How does a small protein grip a surface where charged groups and greasy patches sit side by side? Covering a charge costs it its water, and covering a hydrophobic patch pays only if the shapes fit. That is the problem posed by this site on chloramphenicol 3-O phosphotransferase from Actinomycetes, where arginines and aspartates lie among aromatic rings.

Here is the target: MSGHVILLNGASSSGKSSIAAELLDVLPGPYFSLPRDAVNSMRSRTQTPEFGTPEFDEVFERTVRGYHRMLAGLAAAGNGVIADHVLRPHWLDDCLEVLREQEVTFVGVHCPVPELRRREQARGDRPAGLAERQYPIAHAHGDYDLECDTSVHSPKECAQLIAEFIDKTGRSRAFARLSQ

And here is our starting minibinder, 70 residues long: STKELFEEIVNNDVSEETLNKGKVELAGLFLLKDDMEPEEFREQAEQLAALSKEEFRKLAKNAIKSFFGQ

Here is the predicted structure of the unmutated complex.
């Protein structure tokens, strides 16, 4: 099997992790699930600079860029990997460069803002507004291989749509279009 | 530890200094887990700083469950 990256992009609370879990059950061949937050949890805690300092910002920058390179490394070795990200323009730019030699299926994971607010409120562990602020930034580039809406389809249904797209499509094209 | 700090805030009458430390730590957990960028950290910290002690205790109780519980 050639290497493959399935890049799930969408705001916090949009359902990306649930879709990734379902994809592991339906995709042919083994895939790794590697969300960005897993890499954050691997970093030492006592030797990391304090949150809110410029020193921490540098560590954070290197962590996310390293995450993109972990995705590329897994794929280059012939593995399938599912990424779970909230992209910004400079993260998308890094992904376009770092993954240029890899097959990337780029998936937009949507959830309408009223539903994102409701999901955040139901969690009750944060002030309102994170997902709402992320949503337009994450989707600003406006181009995907496939888009799904978790207010309309369950995570399982979204995973089935993604798997069907991959099965029926020779090569995914969104990353090639965005690189031009 | 961050969990112990939140437990102290939830279960005890703590100083304003301890409460403020908890608020900063919670914003930091969002940075690690919910794909928050560092530039959003200050905004989140300001929102948390505006909360009363009782409002923050509710968030901290749920955060213990979300980030450290099962």
């Amino acid at each position: 099997m050639s290497g493959h990256v399935i890049l799930l992009n969408g705001a916090s609370s949009s359902g990306k992790s649930s879709i990734a879990a379902e994809l592991l059950d339906v995709l042919p061949g083994p895939y790794f699930s590697l969300p960005r937050d897993a890499v954050n949890s691997m970093r030492s805690r006592t030797q990391t600079p304090e949150f809110g300092t410029p020193e921490f910002d540098e560590v954070f920058e290197r962590t996310v860029r390293g995450y993109h390179r972990m995705l590329a490394g897994l794929a280059a070795a012939g593995n399938g990997v599912i990424a779970d990200h909230v992209l910004r323009p400079h993260w998308l730019d890094d992904c376009l460069e770092v993954l240029r030699e890899q097959e990337v299926t780029f998936v937009g994971v949507h959830c309408p803002v009223p539903e994102l607010r409701r999901r955040e409120q139901a969690r009750g562990d944060r002030p309102a507004g994170l997902a709402e602020r992320q949503y337009p930034i994450a989707h600003a580039h406006g181009d995907y291989d496939l888009e799904c809406d978790t207010s309309v389809h369950s995570p399982k249904e979204c995973a089935q749509l993604i798997a069907e797209f991959i099965d029926k499509t020779g090569r995914s094209r969104a990353f090639a279009r965005l690189s031009q | 530890s961050t969990k112990e700090l939140f437990e102290e805030i939830v279960n005890n009458d703590v100083s304003e200094e301890t409460l403020n430390k908890g608020k900063v730590e919670l914003a930091g957990l969002f940075l690690l887990k919910d794909d928050m960028e560092p530039e959003e950290f200050r905004e989140q910290a300001e929102q948390l700083a505006a909360l009363s002690k009782e409002e923050f205790r509710k968030l901290a109780k749920n955060a213990i469950k979300s980030f450290f519980g099962q």

Every structure and binding outcome here is a computational estimate, and none has been measured. Each design makes one or two swaps in the best binder so far, which we call the baseline.

We begin with Phe30→Lys, in the binder's second helix, where the ring rests against the target's loop residues Asp125 and Arg126. The predicted effect on binding is strongly unfavorable, and the complex has no reliable pose. Plausibly this position needs a nonpolar side chain, and a positive charge sits poorly beside the arginine.

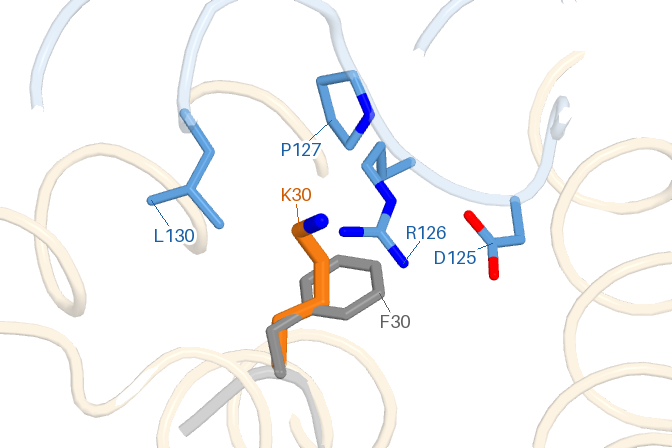
Phe30→Lys is laid onto the baseline pose near target Asp125 and Arg126, with the old side chain gray, the new one orange and target residues blue. Here and below, any dashes link polar atoms that lie close in one sampled model; the description keeps to bonds found in a majority of the models.

Next comes Asp34→Glu/Leu59→Arg. Asp34, in a binder loop, forms a salt bridge with target Arg126 and hydrogen-bonds through its backbone to target Gln134. Leu59, in the fourth helix, leans on target Asp125 and Arg126. Edited this way, the binder is expected to bind far less strongly. Its placement becomes uncertain, and either the longer acid or the added positive charge could be responsible.

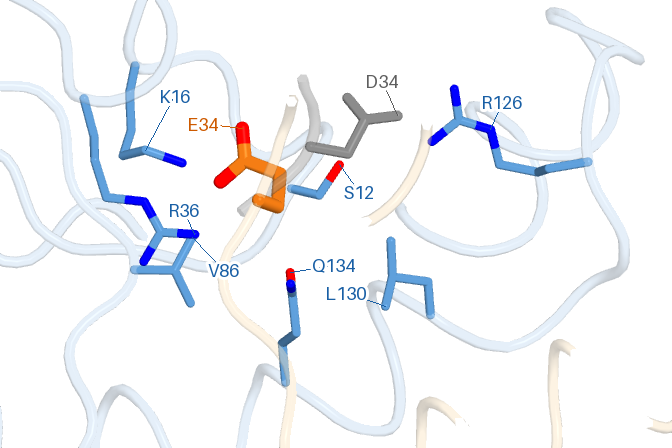
Asp34→Glu is overlaid on the baseline pose among target Ser12, Arg126 and Gln134.

Asp35→Tyr/Leu59→Lys changes that leucine along with another loop residue. Asp35 pairs with target Arg36, touches target Val86, and uses its backbone to bond with target Arg36, Arg88 and Gln134, though it lies near the like charge of target Asp84. Predicted affinity sinks far below the baseline. With no dependable structure, we cannot separate the loop change from the lysine.

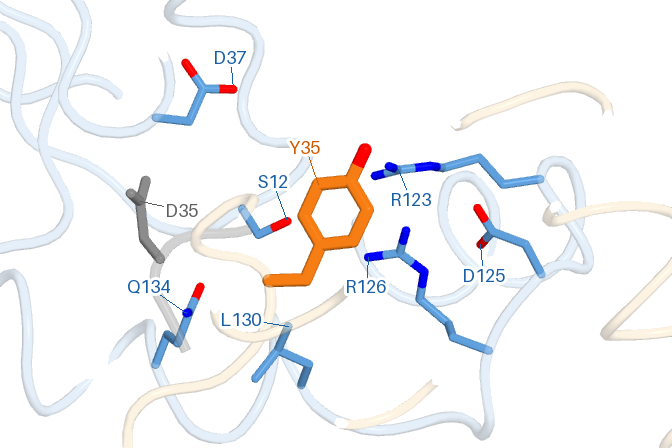
Asp35→Tyr is set on the baseline pose, with target Asp37, Arg126 and Gln134 drawn.

Now take Pro38→His. The proline begins the binder's third helix and nestles against target Asp57 and Phe60. In silico, affinity declines sharply, and no clear binding mode emerges. The compact ring may both fit this surface and set the local backbone shape.

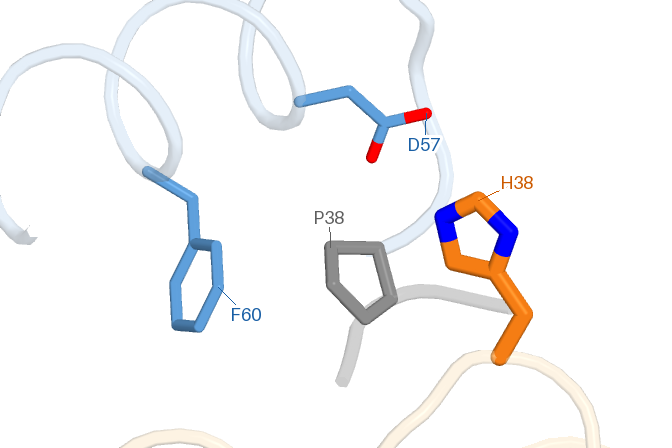
Pro38→His is superimposed on the baseline pose beside target Asp57 and Phe60.

Asp34→Tyr replaces only the acid that pairs with target Arg126. With it installed, we expect a far inferior binder. There are no trustworthy new contacts to inspect, but tyrosine cannot make the salt bridge. Together with the glutamate design, this suggests that charge, and perhaps short reach, matters here.

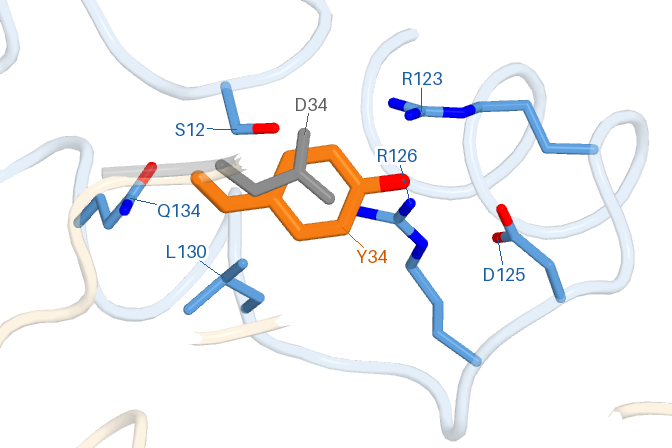
Asp34→Tyr is placed on the baseline pose near target Ser12, Arg123 and Arg126.

Gly28→Lys adds a side chain in the second helix, where glycine only grazes target Phe51. Benchmarked against the baseline, it ranks far lower for predicted binding, with no settled pose. Glycine may leave room that a long, charged side chain would crowd.

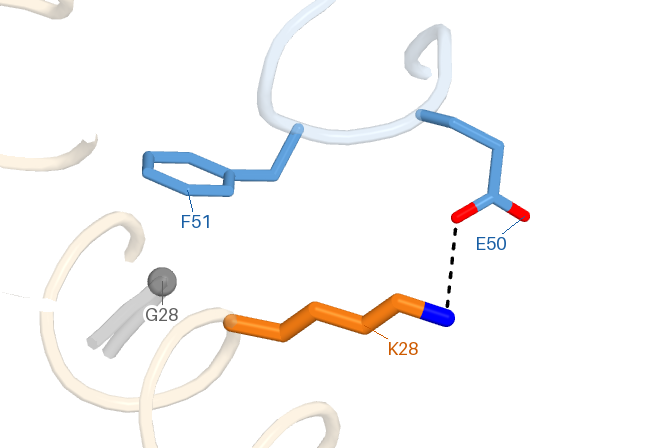
Gly28→Lys appears with target Glu50 and Phe51.

Consider Leu26→Phe/Glu37→Val. Leu26, in the second helix, hardly reaches target Asp125. Glu37, in the loop, forms salt bridges with target Arg36 and Arg88, lies against target Phe60 and hydrogen-bonds to target Trp91. The computed call is strongly unfavorable, and the complex is poorly defined. Losing the glutamate's polar partners is a reasonable explanation, although the larger ring at position 26 could contribute.

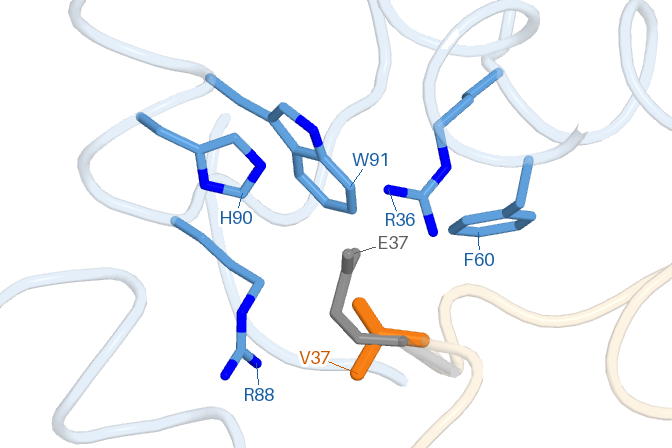
Glu37→Val is shown among target Arg36, Phe60, Arg88 and Trp91.

In Lys33→Arg/Phe67→Glu, the second-helix lysine just brushes target Asp37, and the fourth-helix phenylalanine skims target Asp125 and Arg126. This design is predicted to bind much less strongly and cannot be placed with confidence. Such faint contacts do not explain the loss.

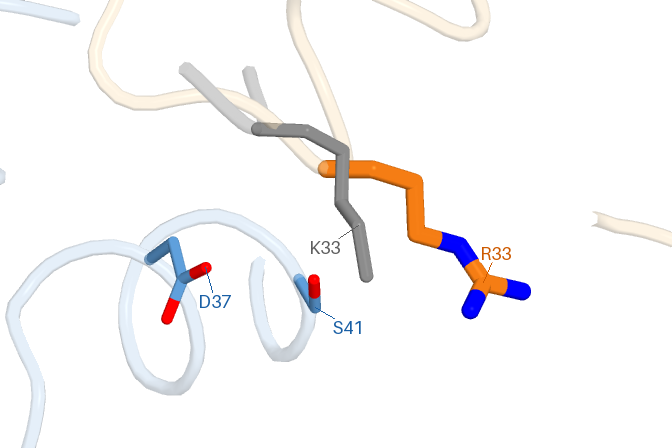
Lys33→Arg is drawn beside target Asp37 and Ser41.

Glu37→Tyr/Pro38→His alters neighbors: the glutamate that bridges target Arg36 and Arg88, and the proline against target Asp57 and Phe60. Modelled affinity falls below the baseline, again without a convincing pose. The drop is milder than with the histidine alone, so tyrosine may compensate somewhat, but we cannot see how.

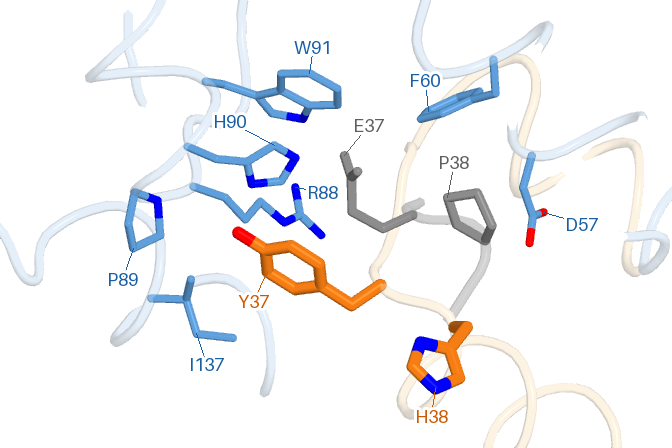
Glu37→Tyr/Pro38→His is laid over the baseline pose near target Asp57, Phe60, Arg88 and Trp91.

Phe30→Asp/Leu48→Trp replaces the ring against target Asp125 and Arg126, plus a third-helix leucine that touches target Pro127. Computed affinity drops steeply, leaving the new contacts unresolved. An acid could be repelled by target Asp125, or the tryptophan could be too bulky.

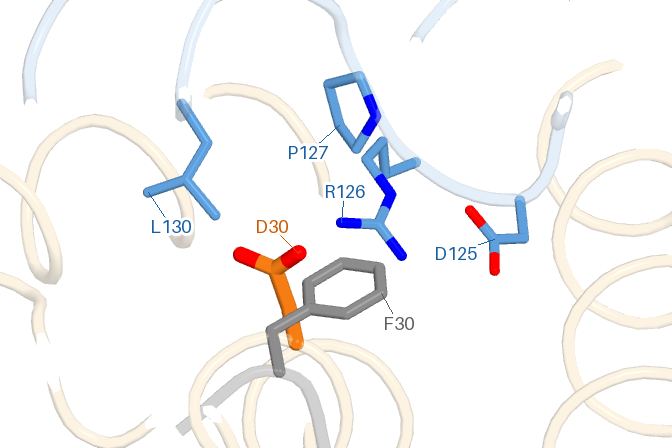
Phe30→Asp is overlaid on the baseline pose beside target Asp125, Arg126 and Pro127.

Now Leu31→Phe/Asn62→Lys. Leu31, in the second helix, sits against a cluster of target rings: Phe51, Phe56 and Phe60. Asn62, in the fourth, hydrogen-bonds to the backbone of target Gly124 and touches target Asp125. With both swaps installed, the prediction is a much poorer binder of uncertain orientation. Losing the asparagine's hydrogen bond may be costly, but this pair alone cannot tell us.

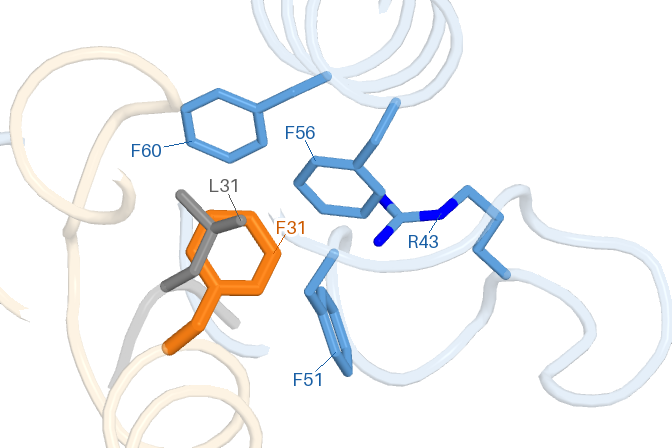
Leu31→Phe is shown with target Arg43, Phe51, Phe56 and Phe60.

Leu31→Phe/Leu59→Ile combines the same swap at the aromatic cluster with a change to the leucine on target Asp125 and Arg126. Against the baseline, it ranks higher for predicted binding, and both swaps carry forward. Each new residue keeps its predecessor's partners. Elsewhere, binder Glu40 gains a hydrogen bond to target Gln134, binder Arg42 a salt bridge with target Asp57, and binder Ser66 a packing contact with target Asp125.

A ring among rings makes chemical sense, and isoleucine keeps position 59 nonpolar, though neither earns the credit alone. Since Phe31 is tolerated here, Lys62 becomes the likelier cause of the previous loss.

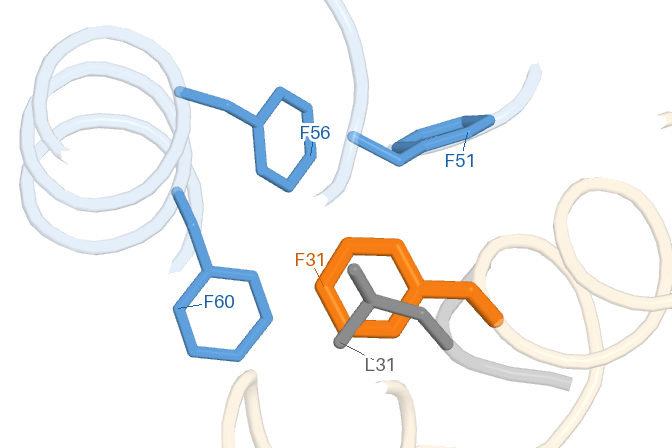
Leu31→Phe faces target Phe51, Phe56 and Phe60.

On this new baseline comes Asp35→Trp/Glu43→Trp. Asp35 here pairs with target Arg36, touches target Val86 and bonds through its backbone to target Arg88. Glu43, in the third helix, forms a salt bridge with target Arg133. The computed call is favorable, and this design becomes the baseline.

Trp35 reaches the target's Arg36, Val64, Tyr67, His85 and Val86. It hydrogen-bonds to the backbone of that last valine, while its own backbone bonds to target Gln134. Trp43 covers target Gly129, Leu130 and Arg133. Some contacts disappear elsewhere, including binder Glu37's salt bridge with target Arg88. Broad indole surfaces probably repay the lost, easily solvated ion pairs, and removing an acid near target Asp84 may help. We cannot divide the gain between the tryptophans.

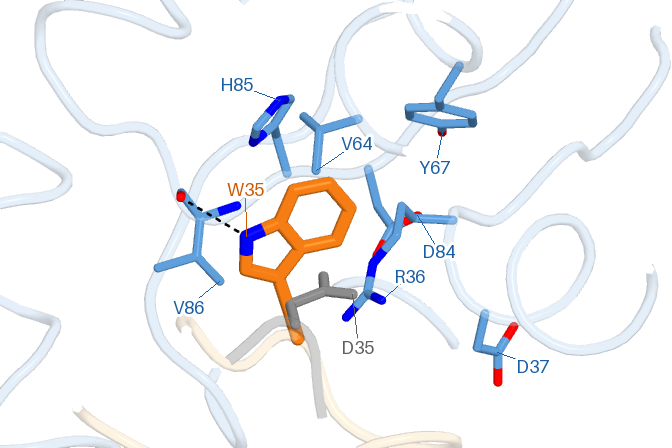
Asp35→Trp is seen among target Arg36, Tyr67, His85 and Val86.

Met36→Phe changes a loop residue resting on target Leu130. With this swap, the binder is expected to bind less strongly, so methionine stays. The ring still touches that leucine, and binder Glu37 regains its bridge to target Arg88, but binder Trp35 loses its contacts with target His85, Val86 and Gln134. The stiffer side chain seems to unseat its neighbor.

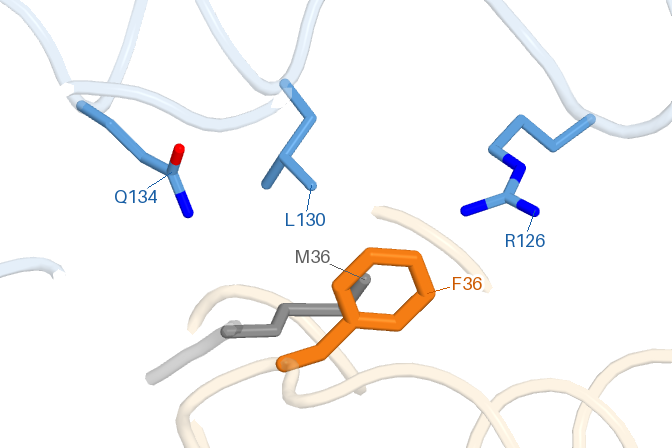
Met36→Phe appears with target Arg126, Leu130 and Gln134.

Phe30→Leu returns us to the ring against target Asp125 and Arg126. Predicted affinity rises far above the baseline, and we keep the swap. Of those partners, Leu30 retains only the arginine. Meanwhile binder Leu32 gains packing against target Asn40, binder Gln44 meets target Pro127, and binder Arg42 hydrogen-bonds to the backbone of target Gly52. A smaller side chain that remains nonpolar, unlike lysine or aspartate, may let the surrounding interface settle closer.

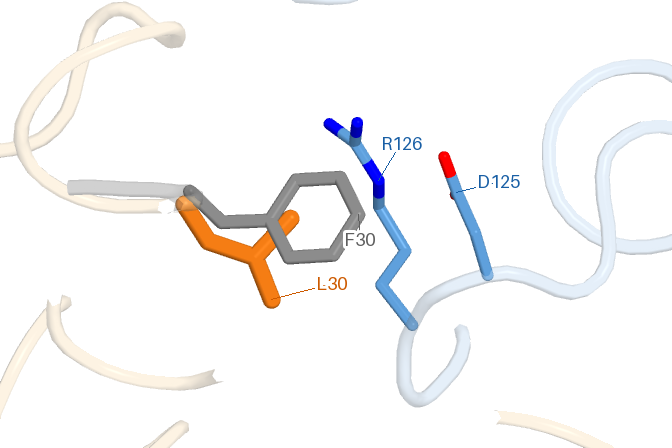
Phe30→Leu is drawn beside target Asp125 and Arg126.

Phe41→Asp replaces a third-helix ring lying over target Phe51 and Gly52. In silico, affinity falls far below the baseline, which stays as it is. No reliable pose remains. A short acid would presumably lose the packing and bring a charge against a surface that offers it little in return.

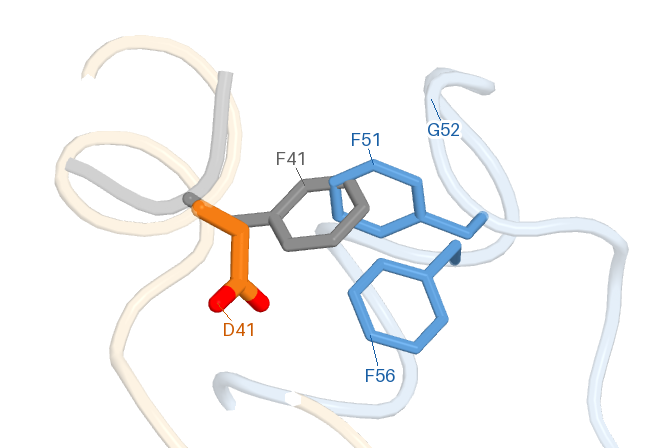
Phe41→Asp is shown with target Phe51, Gly52 and Phe56.

The best design overall therefore carries Phe30→Leu/Leu31→Phe/Asp35→Trp/Glu43→Trp/Leu59→Ile. It ranks far above the start for predicted binding, and its interface is confidently modelled.

Its sequence is: STKELFEEIVNNDVSEETLNKGKVELAGLLFLKDWMEPEEFRWQAEQLAALSKEEFRKIAKNAIKSFFGQ

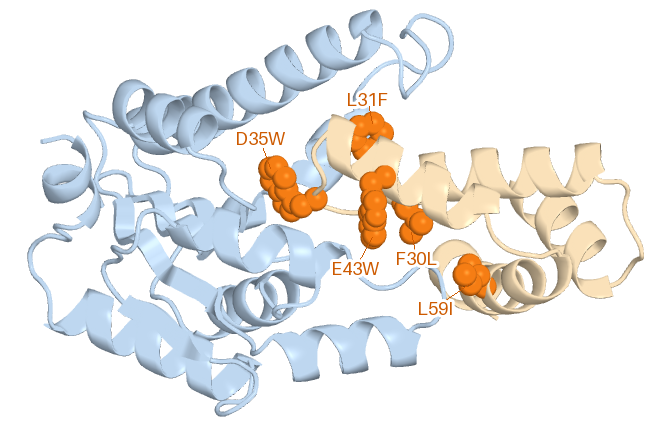
The whole final complex shows the target in pale blue and the binder in pale orange, with side chains that differ from the start as orange spheres.

So what does this target want? The predictions favor nonpolar side chains sized to their patches. On the binder, that means phenylalanines at 31 and 41 against the target's aromatic cluster, with proline at 38 alongside. It means tryptophans at 35 and 43, supported as a pair, flexible methionine at 36, and modest aliphatic residues at 30 and 59 against target Arg126.

Around that packing, they favor keeping particular polar links from binder to target: Asp34 to Arg126 and, on the less direct evidence of paired swaps, Glu37 to Trp91 and Asn62 to the Gly124 backbone. They argue against lysine at binder positions 28 and 30, aspartate at 41, rings at 34 and 36, histidine at 38, and probably positive charge at 59 or 62. Even beside this target's charged residues, a well-fitted nonpolar side chain is often the better predicted choice.